# Notes on a nanobody against a DUF6233 domain-containing protein

## The target surface

The binder covers a patch where strands, a helix and a loop of the target meet. Target residues Ile39, Arg41 and Met64 lie on strands, Gln70, Asp73, Ala74 and Gln77 line a helix, and Ser46 and Leu48 sit on a loop. The patch is mixed: greasy in places, with a positive charge at Arg41, a negative one at Asp73 and several polar side chains.

The target is a DUF6233 domain-containing protein from Streptomyces, and the sequence shown may be one domain of it. The binder is a nanobody, numbered sequentially along its chain. All structures and binding effects described here are computed predictions; none has been measured.

Target sequence: MTTTSHHGSRTPENADEERREAERRQAEERRLPPPEWLIERGLDRSSLVAVHTGDCWDPGKRQMPATREQARDAIRQQVPACSKCRPDTRLGLLE

Starting nanobody: QVQLQESGGGLVQPGGSLRLSCAASGTISIYLGAGWYRQAPGKERELVASIFFNDSTEYAESVEGRFTISRDNVKNTLYLQMNSLKPEDTAMYYCRDDVRKSWGQGTQVTVSS

Backbone model:
Amino acid sequence: MTTTSHHGSRTPENADEERREAERRQAEERRLPPPEWLIERGLDRSSLVAVHTGDCWDPGKRQMPATREQARDAIRQQVPACSKCRPDTRLGLLE
Amino acid sequence: QVQLQESGGGLVQPGGSLRLSCAASGTISIYLGAGWYRQAPGKERELVASIFFNDSTEYAESVEGRFTISRDNVKNTLYLQMNSLKPEDTAMYYCRDDVRKSWGQGTQVTVSS
Repeated sequence: MTTTSHHGSRTPENADEERREAERRQAEERRLPPPEWLIERGLDRSSLVAVHTGDCWDPGKRQMPATREQARDAIRQQVPACSKCRPDTRLGLLE
Repeated sequence: QVQLQESGGGLVQPGGSLRLSCAASGTISIYLGAGWYRQAPGKERELVASIFFNDSTEYAESVEGRFTISRDNVKNTLYLQMNSLKPEDTAMYYCRDDVRKSWGQGTQVTVSS
């Protein structure tokens, strides 16, 4: 019996709910098609710092799924294109 | 080329509400990322709320649950609904295009009895 009272402790009921939420979240993610484009947010919670292809091997943290037009608009507004996956080339926005 | 004009500030009693508007013109794209910031006298300008292209939002902890950022992409206008106002919300409020890093001129909000 793990009745130990402690900071951040988990009861059996809390652990089950957390597990169910995690399983439901994973199932939802598997049902959605993978994003074709990603836009990365900066640490300041307000900036956009990079655009990536959805298959980028180094997409950074805090990426947000984006449509093709959102990715194109971001690059046109001078959000940097990732040099590793080159979304600017794939989107036809050369240079 | 980017022009941002805030409006809707004023004097309000504690517990009251105000709705700020920010009209954007030119080639600005507040649809990608925009936010509201505030600066009280003698303090640094701080983020109040941001909204991104996917409609996700970020709020300063001090305003969460009380303020709501929104936008109308057809009118190219950003909004901040401020409810349950407190004296510590007194500040000059600015809108910003967070992608182009362009600022408006600000609108004063004063919360006082």

In the starting model, CDR1 residues Ser29, Tyr31 and Leu32 lie along the target's helix. CDR2 supplies Phe52 and Phe53 to the greasy strand region and Glu58 to a salt bridge with target Arg41. Asp98 and Val99 of CDR3 reach the loop. Each design below changes the parent, meaning the best design so far.

## The helix and the Ser46 loop

The first design makes three changes: Ile28 to Ser, Leu32 to Ile and Asp98 to Met. In the parent, Ile28 has no steady contact, Leu32 rests against target residues Asp73, Ala74 and Gln77, and Asp98 lies against target Ser46. Predicted affinity rises by a large margin, and all three changes carry forward. Met98 now covers target Ser46 and Ser47, and its backbone hydrogen-bonds with that of target Leu48. Ile32 keeps only Gln77 of its old contacts. A nonpolar side chain at 98 probably suits this contact better than a charged one, though the changes were not tested apart.

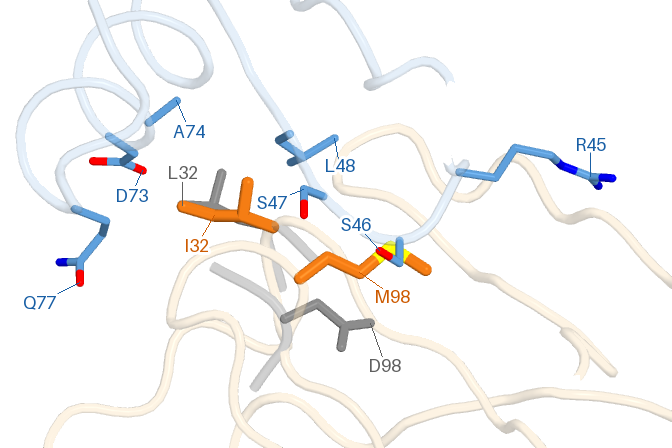
Close-up of Leu32 to Ile and Asp98 to Met, with the old side chains gray, the new ones orange and target residues including Ser46, Leu48, Asp73 and Gln77 blue. Only one of the repeated predictions is pictured each time, with dashes for its possible hydrogen bonds; the text follows the consensus of the predictions, so the two can differ.

The next design combines Tyr31 to Asn, Phe52 to Leu and Lys101 to Thr. Tyr31 touches target Asp73, Phe52 spans target Arg41, Leu48 and Met64, and Lys101 rests on target Ser47. The trio is expected to reduce affinity, so the parent stays. Leu52 reaches only Met64, Asn31 makes slight contact with Asp73 and Gln77, and Thr101 has no steady contact. The smaller side chains likely leave part of the surface uncovered.

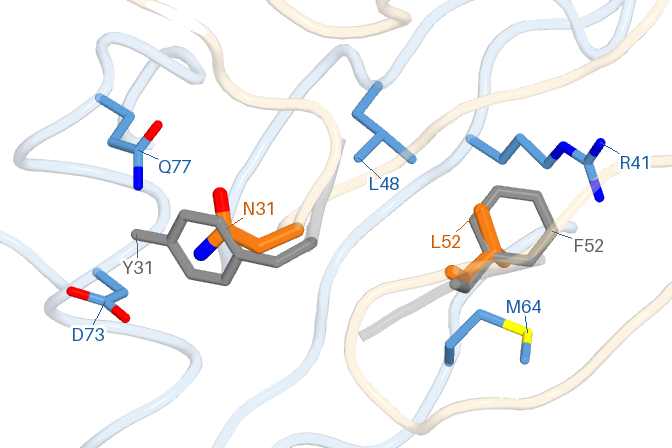
Close-up of Phe52 to Leu and Tyr31 to Asn beside target residues Arg41, Leu48, Met64, Asp73 and Gln77.

Position 52 changes again, this time Phe52 to Met, alongside Gly33 to Phe. Gly33 only grazes target Leu48, while Phe52 has the three contacts just described. Predicted affinity rises, and this pair becomes part of the parent. Phe33 now lies across target Ser46, Ser47 and Leu48, and Met52 keeps all three of Phe52's contacts. The likely gain is the aromatic surface at 33, where glycine has no side chain to offer, but the two changes arrive together.

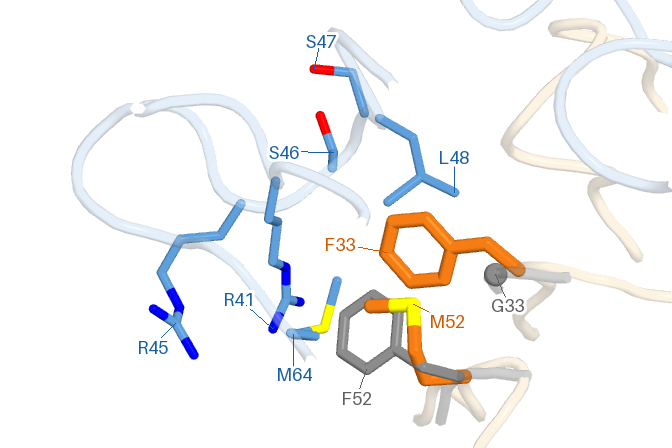
Close-up of Phe52 to Met and Gly33 to Phe beside target residues Arg41, Ser46, Ser47, Leu48 and Met64.

## Around Asp73 and Gln77

Here Ile32 becomes Glu, Ser50 becomes Thr and Arg100 becomes His. Ile32 sits against target Asp73, Ala74 and Gln77, Ser50 lightly touches target Arg41, and Arg100 leans on target Gln77. The combination is expected to reduce affinity greatly, and the parent is kept. The model settles on no trustworthy placement, so new contacts cannot be read. Glu32 would bring a negative charge close to the target's Asp73, a plausible source of repulsion.

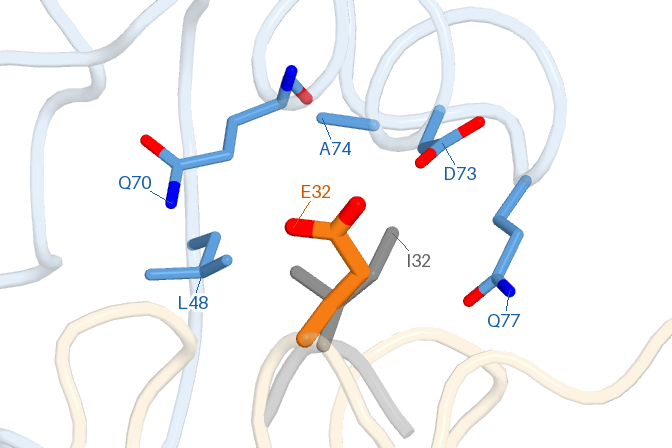
Close-up of Ile32 to Glu, laid onto the parent's pose, beside target residues Leu48, Gln70, Asp73, Ala74 and Gln77.

Another design takes Tyr31 to Ser, Met52 to Phe and Arg100 to Thr. Tyr31 has no steady contact in this parent, Met52 covers target Arg41, Leu48 and Met64, and Arg100 rests on target Gln77. Predicted affinity falls sharply, and none of the changes is kept. Phe52 touches the same three residues as Met52, so its contacts do not explain the drop. Thr100 has no steady contact, and the shorter side chain may contribute to the loss.

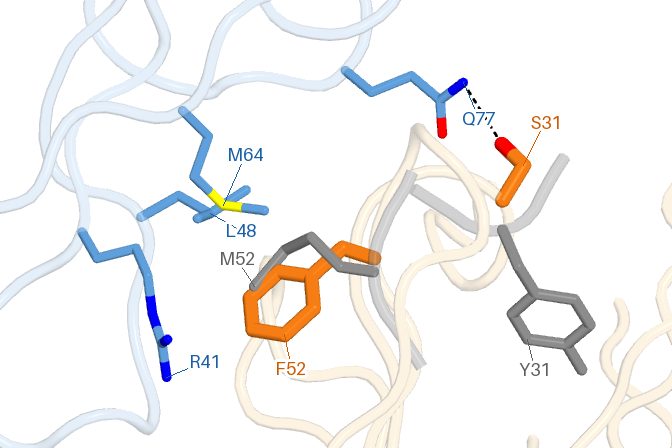
Close-up of Met52 to Phe and Tyr31 to Ser beside target residues Arg41, Leu48, Met64 and Gln77.

Tyr31 to Ser returns with different partners, Ile30 to Leu and Lys101 to Gln. Ile30 touches target Asp73 and hydrogen-bonds to target Gln77 through its backbone, Tyr31 still lacks a steady contact, and Lys101 grazes target Ser47. This time the design is expected to enhance affinity, and it becomes the parent. Ser31 hydrogen-bonds to Gln77, Gln101 hydrogen-bonds to the backbone of target Ser46, and the unchanged Ser29 hydrogen-bonds to the backbone of Gln77. Small polar side chains seem to suit polar Gln77, although no single change can claim the gain.

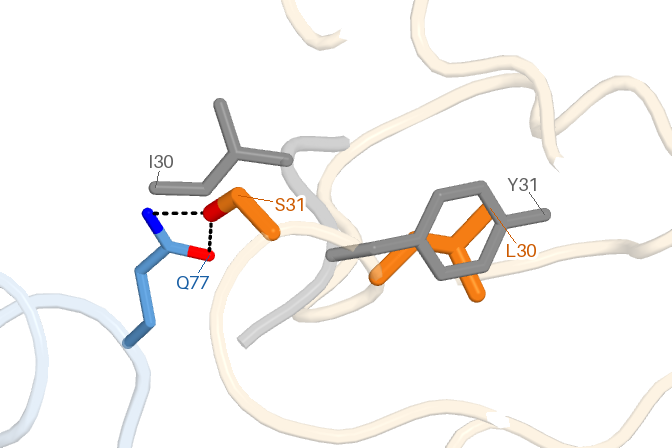
Close-up of Ile30 to Leu and Tyr31 to Ser beside target residue Gln77, with the old binder laid onto the new pose.

## CDR1 across the loop

Leu30 to Phe, Ser31 to Gln and Phe33 to Tyr are made together. Leu30 barely meets target Gln77, Ser31 hydrogen-bonds to it, and Phe33 covers target Ser46, Ser47 and Leu48. Predicted affinity drops by a large margin, leaving the parent in place. Tyr33 keeps Phe33's contacts and adds hydrogen bonds to target Arg41 and the backbone of target Arg45. Phe30 and Gln31, however, have no steady contact, and Ser29 loses its hydrogen bond. The lost polar contacts at Gln77 may outweigh the new ones.

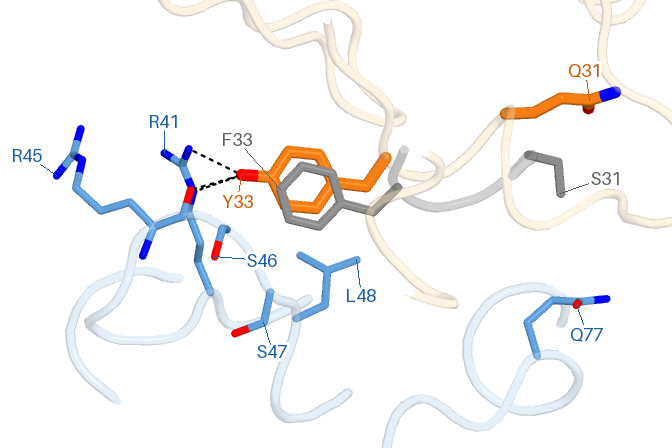
Close-up of Phe33 to Tyr and Ser31 to Gln beside target residues Arg41, Arg45, Ser46, Ser47, Leu48 and Gln77.

A further design pairs Phe33 to Met with Ser50 to Thr and Asn54 to Arg. Phe33 has its three loop contacts, while Ser50 and Asn54 make only slight contact with target Arg41 and Gln70 respectively. The changes are expected to reduce affinity greatly, and the parent remains. No reliable placement emerges, so the contacts give no explanation. Met33 does lack the aromatic ring of Phe33, which may matter.

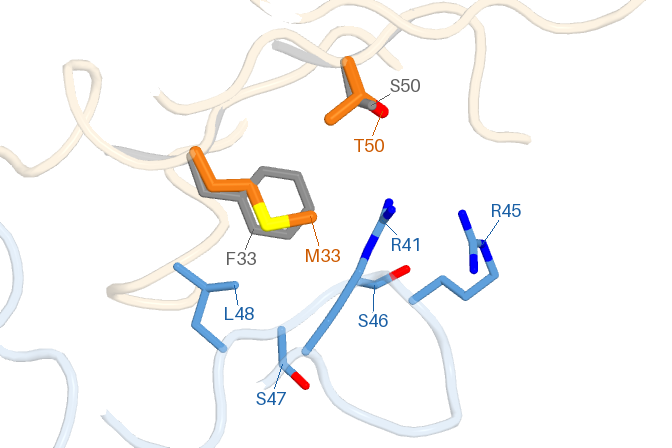
Close-up of Phe33 to Met and Ser50 to Thr, laid onto the parent's pose, beside target residues Arg41, Arg45, Ser46, Ser47 and Leu48.

Phe33 to Tyr is tried again, now with only Leu30 to Ile. The old residues are the same: Leu30 with its faint touch on target Gln77, and Phe33 on the Ser46 to Leu48 loop. Predicted affinity falls, though not by the large margin seen with the earlier Tyr33 design, and the parent holds. Tyr33 again gains hydrogen bonds to target Arg41 and the backbone of Arg45, and Ile30 forms a backbone hydrogen bond to Gln77. Ser29 and Ser31 both lose theirs, which may cost more than the new bonds return.

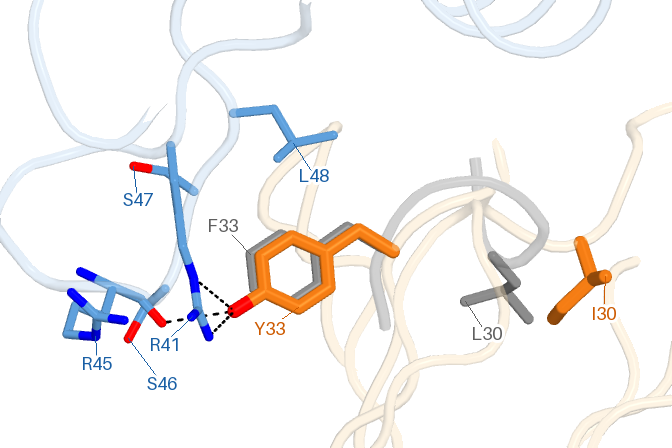
Close-up of Phe33 to Tyr and Leu30 to Ile beside target residues Arg41, Arg45, Ser46, Ser47 and Leu48.

Two leucines come next, Ile32 to Leu and Phe33 to Leu, with Arg100 to Thr. Ile32 touches target Asp73, Ala74 and Gln77, Phe33 covers the loop, and Arg100 now leans on target Gln78. Together they are expected to reduce affinity by a wide margin, so the parent is unchanged. Leu33 reaches the same three residues as Phe33, but Leu32 no longer meets Gln77 and Thr100 only brushes it. Ser29 and Ser31 also lose their hydrogen bonds there. Weaker polar contact with Gln77 is one likely reason.

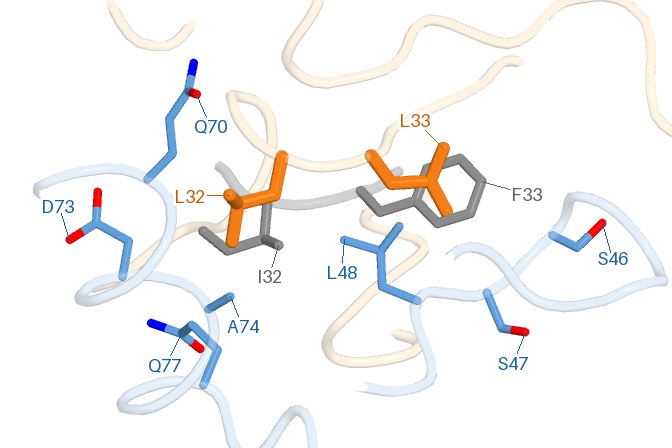
Close-up of Phe33 to Leu and Ile32 to Leu beside target residues Ser46, Ser47, Leu48, Gln70, Asp73, Ala74 and Gln77.

## CDR3 and the arginine edge

This design changes Ser31 to Pro, Met98 to Thr and Gln101 to Ser. Ser31 hydrogen-bonds to target Gln77, Met98 rests on target Ser46, and Gln101 hydrogen-bonds to that residue's backbone. Predicted affinity falls steeply, and the parent is retained. Thr98 still touches Ser46, but Pro31 merely grazes Gln77 and Ser101 has no steady contact. The salt bridge from binder Glu58 to target Arg41 also disappears. Proline's side chain cannot hydrogen-bond, which probably accounts for part of the loss.

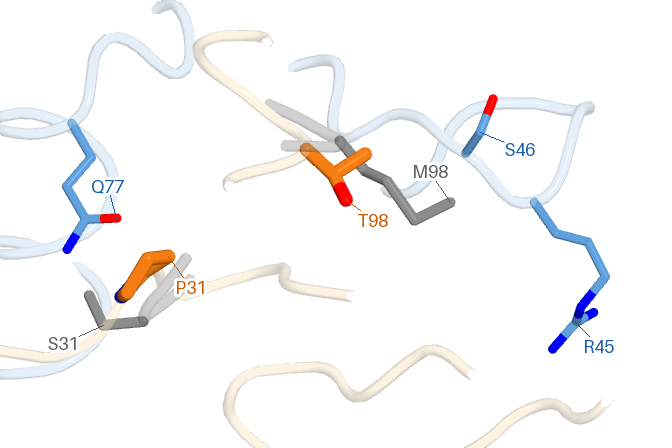
Close-up of Met98 to Thr and Ser31 to Pro beside target residues Arg45, Ser46 and Gln77.

Ser50 to Asp is combined with Arg96 to Gln. Ser50 and Arg96 make only light contact, with target Arg41 and Ser46 respectively. The pair is expected to reduce affinity, and the parent stays. Asp50 does form a salt bridge with Arg41, as opposite charges allow, while Gln96 has no steady contact and Arg100 no longer rests on target Gln78. Since Glu58 already pairs with Arg41, a second acid may add little.

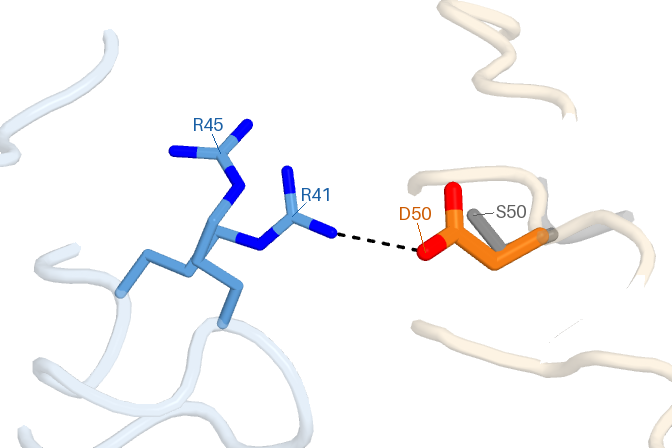
Close-up of Ser50 to Asp beside target residues Arg41 and Arg45.

The following design brings Ser28 to Asn, Ile32 to Ala and Arg100 to Pro. Ser28 slightly touches target Gln77, Ile32 rests against target Asp73, Ala74 and Gln77, and Arg100 lies on target Gln78. Predicted affinity falls by a large margin, and the parent remains. The placement is too uncertain to read contacts from. Ala32 is much smaller than Ile32 and would probably cover less of the helix.

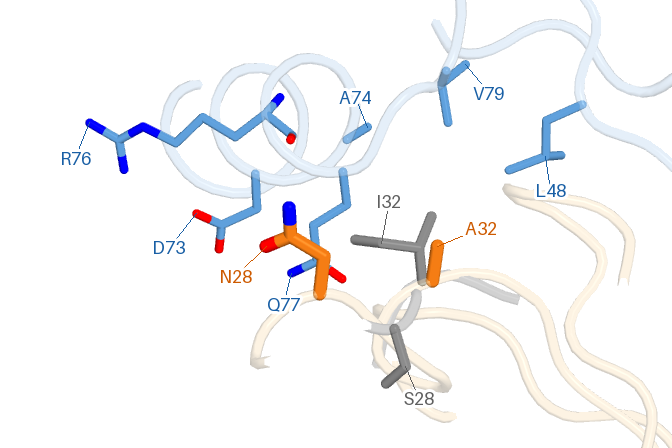
Close-up of Ile32 to Ala and Ser28 to Asn, laid onto the parent's pose, beside target residues including Leu48, Asp73, Ala74 and Gln77.

Leu30 to Ile comes back, joined by Glu58 to Asp. Leu30 has its slight contact with target Gln77, and Glu58 forms salt bridges with target Arg41 and Arg45. The two are expected to reduce affinity greatly, and neither is adopted. Asp58 retains both salt bridges, so these contacts do not show a fault in the shorter acid. Ile30 gains a backbone hydrogen bond to Gln77, while Ser29 and Ser31 lose theirs, a possible cause.

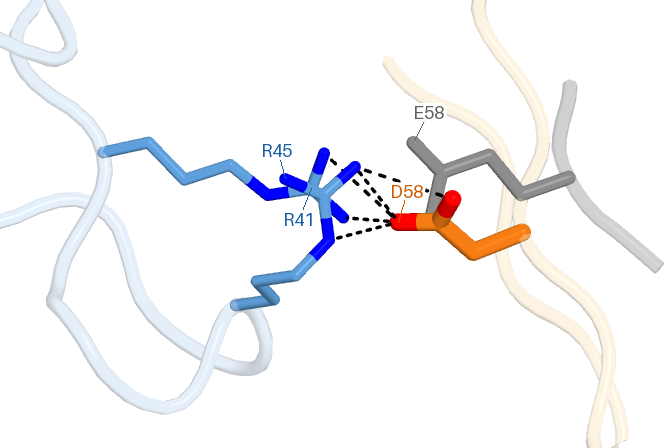
Close-up of Glu58 to Asp, made together with Leu30 to Ile, beside target residues Arg41 and Arg45.

Glu58 to Asp also appears with Ser28 to Arg and Asn54 to Tyr. Ser28 and Asn54 each make faint contact, with target Gln77 and Gln70, and Glu58 has its two salt bridges. Predicted affinity again falls sharply, and the parent is kept. Asp58 still pairs with both arginines, but Arg28 and Tyr54 find no steady contact. Ser29 and Ser31 lose their hydrogen bonds to Gln77, which may explain some of the drop.

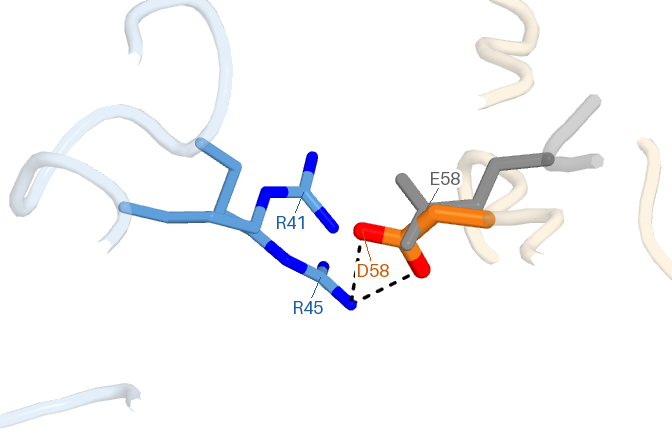
Close-up of Glu58 to Asp, made together with Ser28 to Arg and Asn54 to Tyr, beside target residues Arg41 and Arg45.

## The greasy center

Three CDR1 changes are made at once: Ser28 to Ile, Ile32 to Phe and Phe33 to Ser. Ser28 lightly touches target Gln77, Ile32 covers target Asp73, Ala74 and Gln77, and Phe33 covers the loop. The set is expected to reduce affinity greatly, and the parent is unchanged. Phe32 spreads widely, adding target Ile39, Leu48 and Gln70 to its contacts, yet Ser33 barely reaches Leu48. Replacing an aromatic ring with a small polar side chain at 33 likely gives up valuable surface.

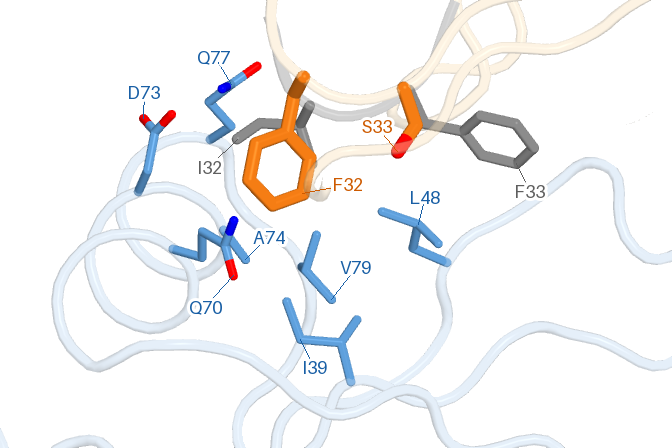
Close-up of Ile32 to Phe and Phe33 to Ser beside target residues including Ile39, Leu48, Asp73, Ala74 and Gln77.

Phe33 to Glu, Phe53 to Ser and Asn54 to Tyr form another design. Phe33 sits on the loop, Phe53 rests against target Ile39, Met64, Ala66 and Gln70, and Asn54 just touches Gln70. Predicted affinity falls by a large margin, so the parent stays. The model gives no dependable placement. Two aromatic side chains are lost where the target offers nonpolar surface, and that is the likeliest cause.

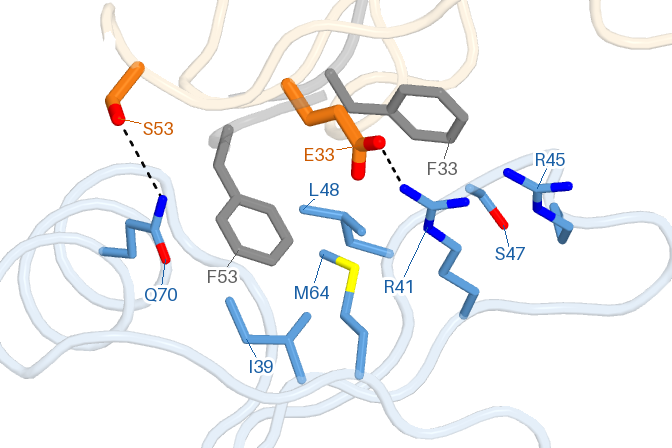
Close-up of Phe33 to Glu and Phe53 to Ser beside target residues including Ile39, Arg41, Leu48, Met64 and Gln70.

One more design changes Ser29 to Leu, Ile32 to Arg and Met52 to Tyr. Ser29 hydrogen-bonds to the backbone of target Gln77, Ile32 lies on target Asp73, Ala74 and Gln77, and Met52 covers target Arg41, Leu48 and Met64. Affinity is expected to fall greatly, and the parent is not replaced. The binder's placement is again unreliable, so contacts cannot settle the cause. Leu29 could not make the side-chain hydrogen bond that Ser29 does, a likely part of it.

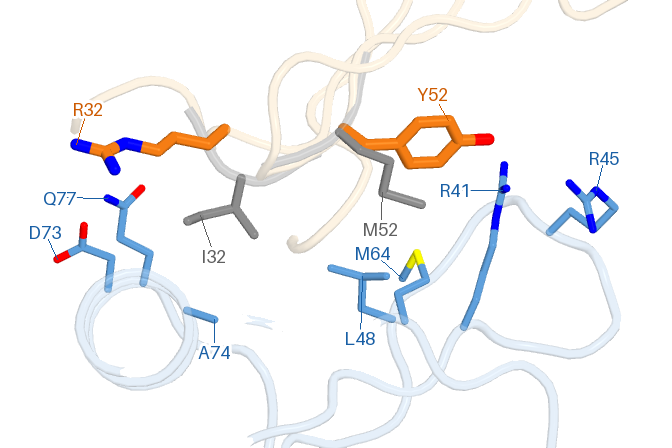
Close-up of Met52 to Tyr and Ile32 to Arg, laid onto the parent's pose, beside target residues including Arg41, Leu48, Met64, Asp73 and Gln77.

The best design overall is therefore the one that introduced Leu30, Ser31 and Gln101, on top of Ser28, Ile32, Phe33, Met52 and Met98. Its predicted affinity is far above that of the starting nanobody.

Best design: QVQLQESGGGLVQPGGSLRLSCAASGTSSLSIFAGWYRQAPGKERELVASIMFNDSTEYAESVEGRFTISRDNVKNTLYLQMNSLKPEDTAMYYCRDMVRQSWGQGTQVTVSS

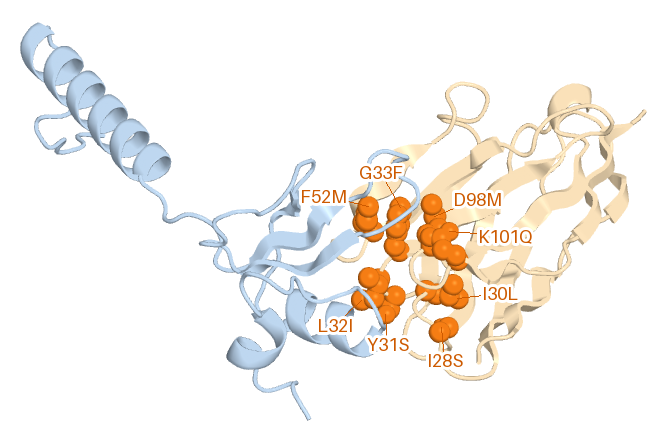
The whole final complex, with the target pale blue, the binder pale orange and the side chains that differ from the start shown as orange spheres.

## What this target wants from a binder

The predictions favor a nonpolar core flanked by polar contacts. At 33, Phe is favored over Tyr, Met, Leu, Ser and Glu, always in company with other changes. Tyr33 is instructive: it gains hydrogen bonds, yet both designs carrying it are predicted to be weaker. At 32, Ile is favored for the helix, and charged, smaller or bulkier replacements all appear in weaker designs. Met52 and Phe53 cover the greasy strand region. Met52 does better than Phe in both directions of that swap, though other changes came along each time.

Target Gln77 calls for small polar side chains at 29 and 31, which hydrogen-bond to it in the best design. Several weaker designs lose those bonds, so changes nearby in CDR1 deserve care. Leu30 is favored over Ile and Phe, although its own contact is slight.

Target Arg41 and Arg45 call for an acid at 58. Glu is the safer choice, but Asp keeps the salt bridges, and its poor showing remains unexplained. Along the loop, the predictions favor Met98 and a Gln101 able to hydrogen-bond to the backbone of target Ser46. Arg100 is best left alone, since every design replacing it is predicted to be much weaker.

What to avoid is a charge at 32 or 33, the loss of aromatic surface at 33 and probably 53, and the assumption that an added hydrogen bond or salt bridge must help. Because every design here combines changes, these lessons are leads for single-change tests, not settled rules.